Engineer: The target is a nuclear transport factor 2 family protein from Flavobacterium: MKIKTVCADKMILQSISESSVKGNKLSNESAAEFYKSIATIPSTMKFQEKILSYNIQIDGTMAHVWTPYEFYLNDKLSHTGVNTFTLFKEKDSWKIIYLIDTRRK

The starting nanobody, numbered sequentially along its chain, is: QVQLVESGGGLVQAGGSLRLSCAASRSLAIPKEMGWYRQAPGKQRELVADIDKDGNTIYADSVKGRFTIARDNAKNTAYLQMNSLKPEDTAVYYCNAELSYRLGIYLWGQGTQVTVSS

Predicted starting complex, target first:
């Protein structure tokens, strides 16, 4: 996973969960918390995010990317939603500075 | 690798109490949410209670006022105190943990039987 190599040090990460059982919730997660969580996932667990399309808009050194997605856990559809990324071009590389997604079952 | 280890189930008379525990052992991160679901024979699995890392809770209507969920983040453990138990609370109780809001991955325990006799 290459998330750390393309993410800014001060990246803001949020997630919106939509659930008929638990309600809708906006959550925050630091990049450090996210990296730790990935390291905790059992190695026997197979997961895959399938990006359905990309919509990209660029203004100078800013980019916004809209990606509808499907997330699979052990080859079964787990949830869907949209990722949104805001990126900043730092010298020769684009860095994600803000990520918010939606997820619903 | 994280493992969910459940304990505290068993047989109890109606009106009695049980305390379930679920430890998220070997976790490098504090689970974002931990909770309990239950499944009785012939029924779908249903939410019982959920608690996030900040202490916010959700309860099913059928258990409000009788069950209390709590967590100890230092031990990565969630507790379900079940009071005033009824025969309809009989089910297998499953611990559940969400490790990362971004990934939306949930882990499930193997389940522990709770049987409430009349």
């Amino acid at each position: 996973m290459k998330i750390k190599t393309v993410c800014a040090d001060k990246m803001i990460l949020q997630s919106i969960s939509e659930s008929s059982v638990k309600g809708n919730k906006l959550s925050n997660e630091s990049a450090a918390e996210f990296y730790k969580s990935i390291a905790t996932i059992p190695s026997t667990m197979k997961f895959q995010e399938k990006i359905l399309s990309y919509n990209i808009q660029i203004d100078g050194t800013m980019a916004h990317v809209w990606t509808p997605y499907e997330f699979y856990l052990n080859d079964k559809l787990s949830h869907t939603g949209v990722n949104t990324f805001t990126l900043f071009k730092e010298k020769d590389s684009w860095k994600i500075i803000y990520l918010i997604d939606t997820r619903r079952k | 690798q994280v493992q969910l280890v459940e304990s505290g189930g068993g047989l109890v008379q109606a009106g009695g109490s049980l305390r379930l525990s679920c430890a998220a052992s070997r976790s490098l991160a504090i689970p974002k949410e931990m909770g309990w679901y239950r499944q009785a024979p012939g029924k779908q699995r249903e939410l019982v209670a959920d608690i996030d890392k900040d202490g916010n809770t959700i309860y099913a209507d059928s258990v409000k006022g009788r069950f209390t969920i709590a967590r100890d983040n230092a031990k990565n453990t969630a507790y379900l105190q079940m009071n005033s138990l009824k025969p309809e609370d009989t089910a297998v109780y499953y611990c559940n943990a969400e490790l990362s809001y971004r990934l939306g991955i949930y882990l499930w325990g193997q389940g522990t039987q709770v049987t409430v006799s009349s």

Analyst: All structures and outcomes here are computed, not measured.

Engineer: What does E98K+L99Y+I105T do in the binder's CDR3?

Analyst: Predicted affinity falls. Binder E98 forms a salt bridge with target R103, whereas lysine puts like charges together. Y99 rests against target T40 instead of I41, and the smaller, polar T105 loses target F71. Three backbone hydrogen bonds from neighbouring loop residues also disappear. Any of these changes could contribute.

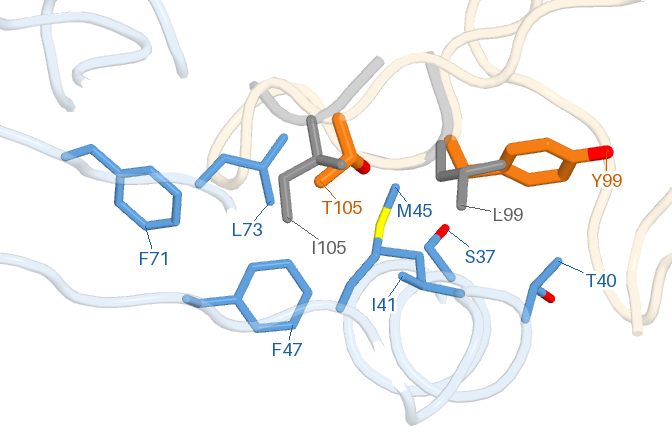
I105T and L99Y, old side chains gray and new ones orange, with target T40, I41, F47 and F71 in blue. Only one of the repeated predictions is pictured each time, with dashes for its possible hydrogen bonds; a bond that most other predictions lack is treated as absent in the text.

Engineer: How about Y101H+G104R+L107D, in the same loop?

Analyst: It is predicted to bind far worse. Originally, binder Y101 lies against target S27, L107 covers target P42 and M45, and G104 grazes target H79 and R103. The variant cannot be placed reliably, so no new contacts explain the result.

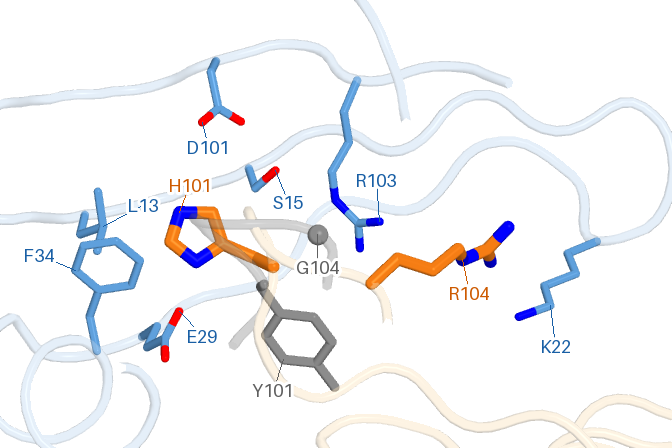
Y101H and G104R with target S15, E29 and R103.

Engineer: And R102S alone, in CDR3?

Analyst: Predicted affinity rises, making this the current lead. Arginine forms salt bridges with target E49 and D101, hydrogen-bonds to N83 and touches L13, F34 and L99 of the target. Serine keeps F34 and a backbone bond to target E29, adding a side-chain bond there. Binder K32 also gains a salt bridge with target E33. With so much surrendered, the contacts don't readily explain the improvement.

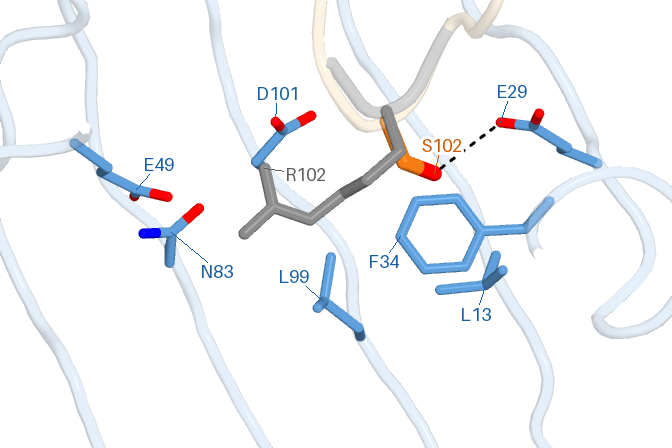
R102S with target E29, F34, E49 and D101.

Engineer: What follows from Y101N next door?

Analyst: The predicted effect is negative. Asparagine retains backbone bonds to target S15 and R103 but loses the one to E29, and binder Q1 releases target P42 and S43. Tyrosine's ring may help seat the loop.

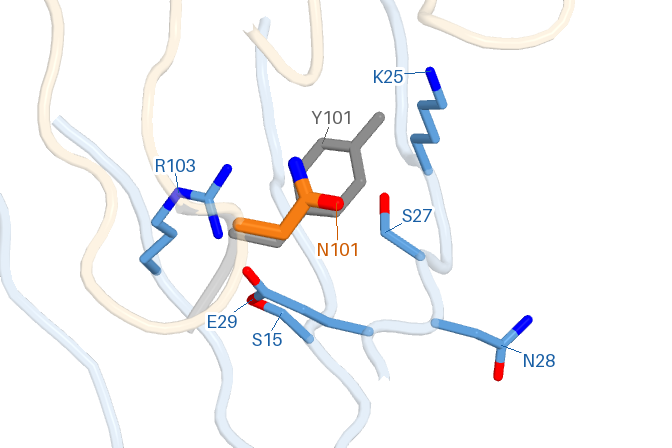
Y101N with target S15, S27, E29 and R103.

Engineer: What about D50S+L107P, in CDR2 and CDR3?

Analyst: Predicted affinity falls sharply. Serine cannot preserve binder D50's salt bridge with target K22, although binder Y37 picks up a hydrogen bond there. Proline keeps target M45 but loses P42, and binder V2 leaves target T40. Lost charge pairing and a constrained backbone are both plausible causes.

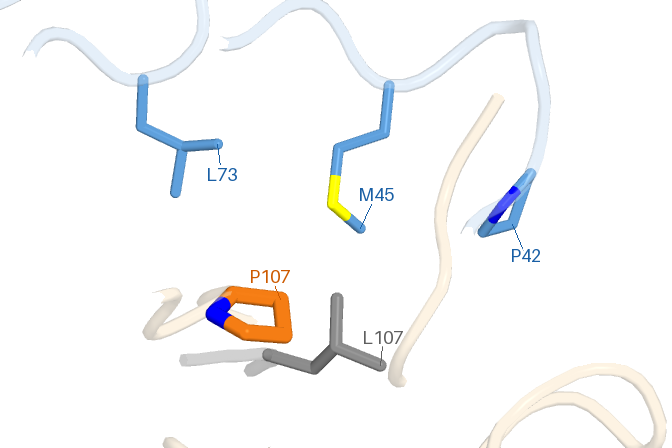
L107P with target P42, M45 and L73.

Engineer: How does L99W+S102F fare in CDR3?

Analyst: It is predicted to bind more weakly. Tryptophan gives up leucine's contact with target I41. Phenylalanine reaches target L13, L99 and D101, but both of serine's hydrogen bonds to target E29 go. The added bulk apparently doesn't repay these losses.

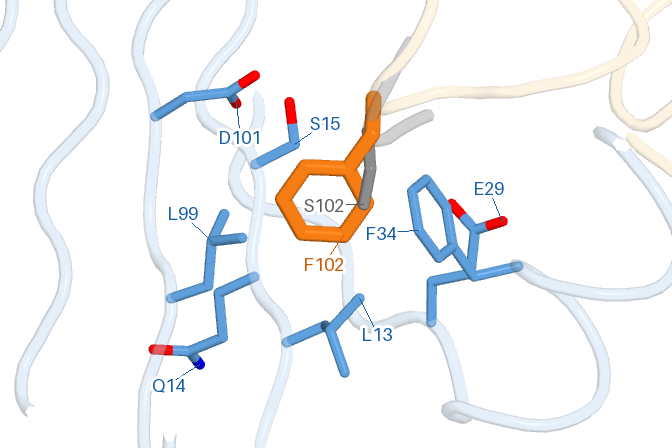
S102F with target L13, E29, F34 and L99.

Engineer: And A29L+D50Y, in CDR1 and CDR2?

Analyst: The pair is predicted to bind worse. Leucine adds contact with target S37 but loses alanine's backbone bond to target T40. Tyrosine still touches target K22, without a charge to pair with it. Binder L99 and L103 also lose backbone bonds to the target.

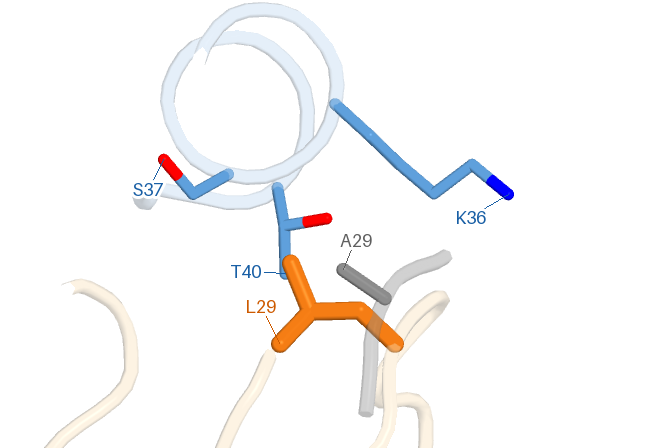
A29L with target K36, S37 and T40.

Engineer: What comes of S27T+L99N+Y101H, spanning CDR1 and CDR3?

Analyst: Predicted affinity falls. Binder position 27 only brushes target T40 either way, and histidine preserves tyrosine's main contacts. Asparagine trades hydrophobic contact with target I41 for extra hydrogen bonding to S37, possibly a poor exchange. Binder Q1 also detaches.

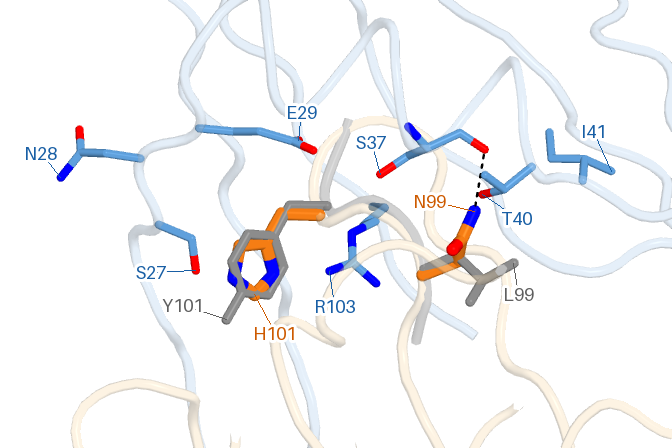
Y101H and L99N with target S27, E29, S37 and I41.

Engineer: In those same loops, what about A29P+I105V+L107F?

Analyst: Predicted affinity is essentially unchanged, so the current lead stays. Proline replaces a backbone bond to target T40 with packing, the shorter valine loses target F47 but keeps I41 and F71, and phenylalanine covers target P42 and M45 as leucine does. This surface seems to tolerate some hydrophobic reshaping.

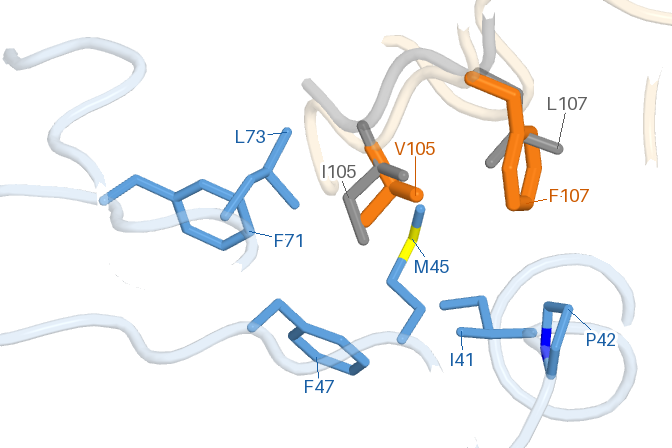
I105V and L107F with target I41, P42, M45, F47 and F71.

Engineer: What does I58L+S100T do, in CDR2 and CDR3?

Analyst: It is predicted to bind more tightly and becomes the current lead. Position 58 still touches target K22, and position 100 still hydrogen-bonds to target E29. Binder L103 gains target F71, while binder Q3 replaces Q1 against target P42. A subtle improvement in fit is plausible, but neither edit is isolated.

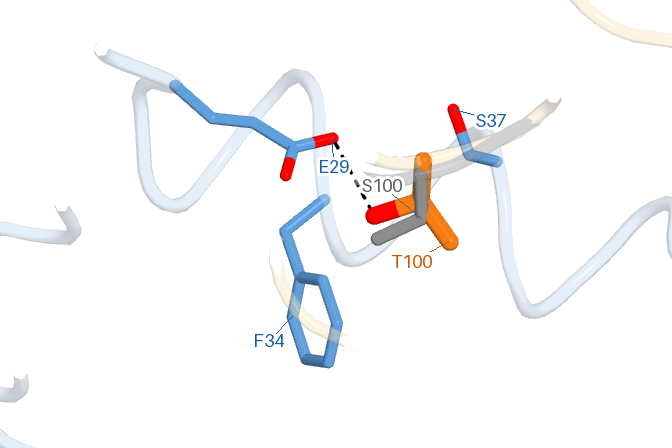
S100T with target E29, F34 and S37.

Engineer: And E98L+S102R+Y106E, all in CDR3?

Analyst: The predicted effect is positive, and all three enter the current lead. Leucine gives up the salt bridge with target R103. The restored arginine regains target E49, D101 and N83, plus packing against target L13 and L99. Position 106 exchanges a hydrogen bond to target R103 for a salt bridge with K105. The new charge pairs may outweigh the lost one, though arginine cannot take the credit, since serine beat it as a lone edit.

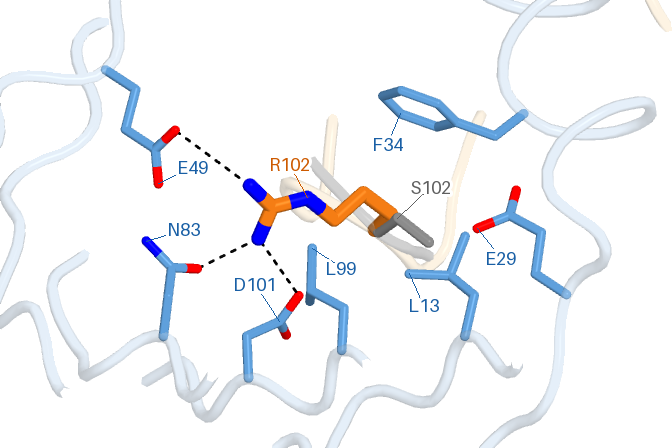
S102R with target E49, N83 and D101.

Engineer: How does L28M+R102Q+L103F turn out, in CDR1 and CDR3?

Analyst: It is predicted to bind worse. Binder position 28 goes from marginal contact to nothing steady. Phenylalanine adds target I38 and F47, but neutral glutamine loses the salt bridges to target E49 and D101, and binder L99 slips off target I41. The extra packing seems insufficient compensation.

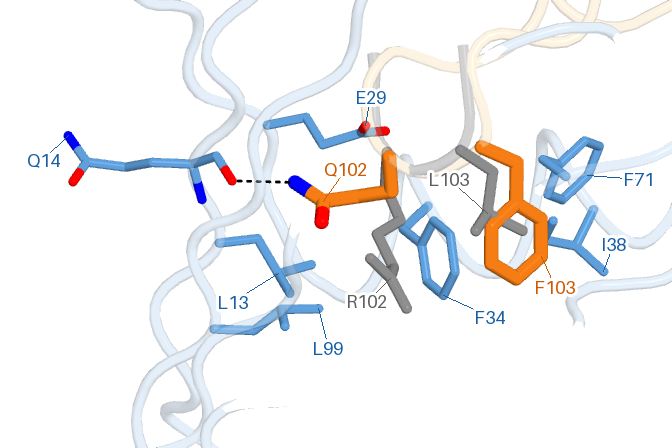
R102Q and L103F with target L13, Q14, F34, I38 and F71.

Engineer: What about K32R+L99W, again in CDR1 and CDR3?

Analyst: Predicted affinity falls. Arginine keeps lysine's salt bridge with target E29 and adds hydrogen bonds, while the bridge to target E33 passes to binder K53. Tryptophan again loses target I41, suggesting that leucine fits there better.

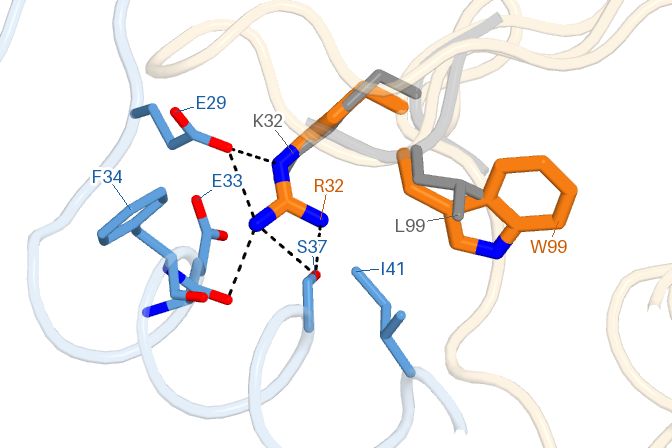
K32R and L99W with target E29, E33, S37 and I41.

Engineer: And L103M by itself, in CDR3?

Analyst: The predicted effect is neutral, and leucine stays. Both side chains lie against target F34 and F71, with the same backbone bond to target H79. Either flexible hydrophobic residue appears to suit these aromatic rings.

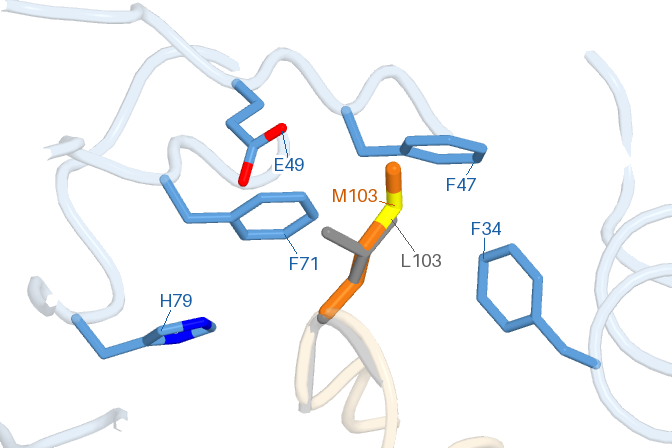
L103M with target F34, F71 and H79.

Engineer: What happens with S27R+R102S+L103E, across CDR1 and CDR3?

Analyst: The design is predicted to bind more weakly. Binder position 27 remains peripheral. Serine drops the bridges to target E49 and D101, while glutamate brings negative charge against target F34 and F71, close to E49. Since R102S helped earlier, glutamate is the likelier culprit, though the background differs.

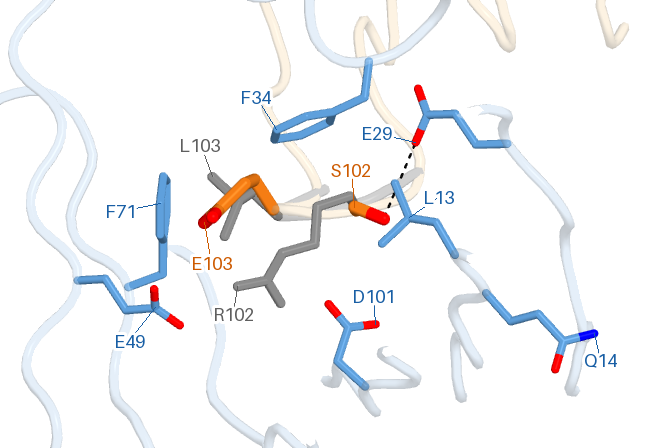
R102S and L103E with target F34, E49, F71 and D101.

Engineer: How about K32R+T100V+L107E, in the same loops?

Analyst: The predicted effect is strongly negative. Arginine abandons the salt bridges with target E29 and E33 for hydrogen bonds to target S27 and N28. Valine extends its packing beyond target F34 to S37, I38 and I41, but glutamate loses target M45, probably because charge suits that nonpolar patch poorly. Binder A29 also loses target S37 and T40.

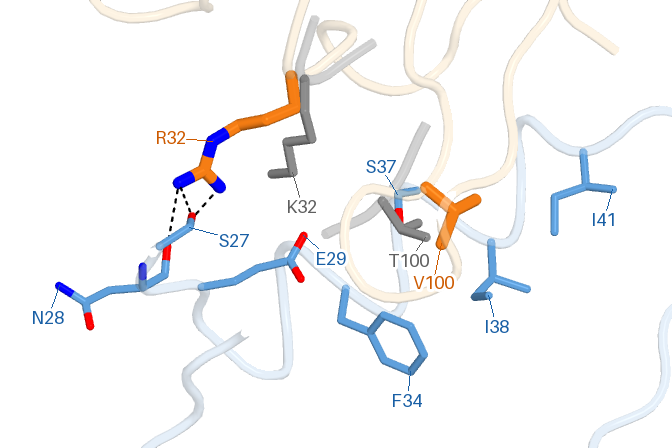
T100V and K32R with target S27, N28, E29, F34 and I38.

Engineer: What does L58F+Y101R do, in CDR2 and CDR3?

Analyst: Predicted affinity falls steeply. Phenylalanine touches target V21 as well as K22. Arginine loses tyrosine's backbone bond to target E29 and sits near target K25, where repulsion may contribute. Binder A29 again releases target S37 and T40.

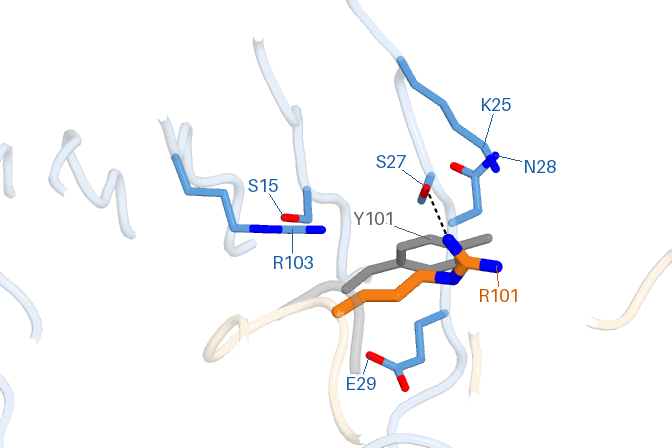
Y101R with target K25, S27 and E29.

Engineer: Which design is best overall?

Analyst: The current lead, carrying I58L+E98L+S100T+Y106E with R102 restored, is predicted to bind far more tightly than the start: QVQLVESGGGLVQAGGSLRLSCAASRSLAIPKEMGWYRQAPGKQRELVADIDKDGNTLYADSVKGRFTIARDNAKNTAYLQMNSLKPEDTAVYYCNALLTYRLGIELWGQGTQVTVSS

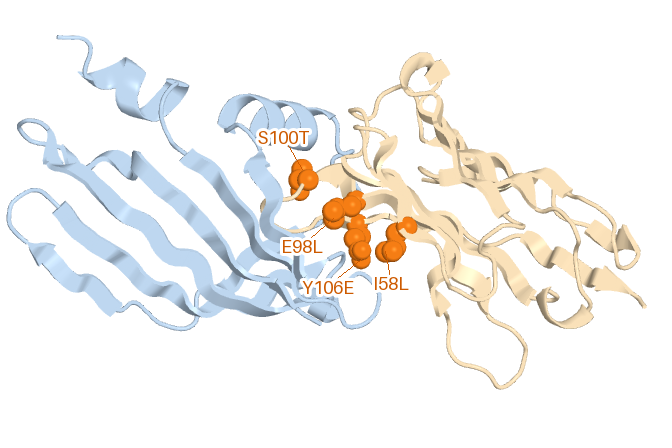
The final complex, target pale blue and binder pale orange, with side chains that differ from the start as orange spheres.

Engineer: What does this target want from a binder?

Analyst: The predictions favor a CDR3 that combines backbone hydrogen bonds with nonpolar packing: binder L99 on target I41, T100 on F34, leucine or methionine at 103 on F34 and F71, I105 on I41, F47 and F71, and a hydrophobic residue at 107 on M45. Tyrosine is preferred at binder 101, whose backbone bonds to target S15, E29 and R103. Binder 102 can use arginine to reach target E49 and D101, or serine to bond with E29.

Around that core, they favor complementary charges: binder E33, D50 and D52 facing target K22 and K25, binder K32 facing target E29 and E33, and binder E106 facing target K105. Mostly on evidence from combined edits, they disfavor aromatic or polar replacements at binder 99, acids at 103 or 107, proline at 107, positive charge at 98 or 101, and removing D50's charge.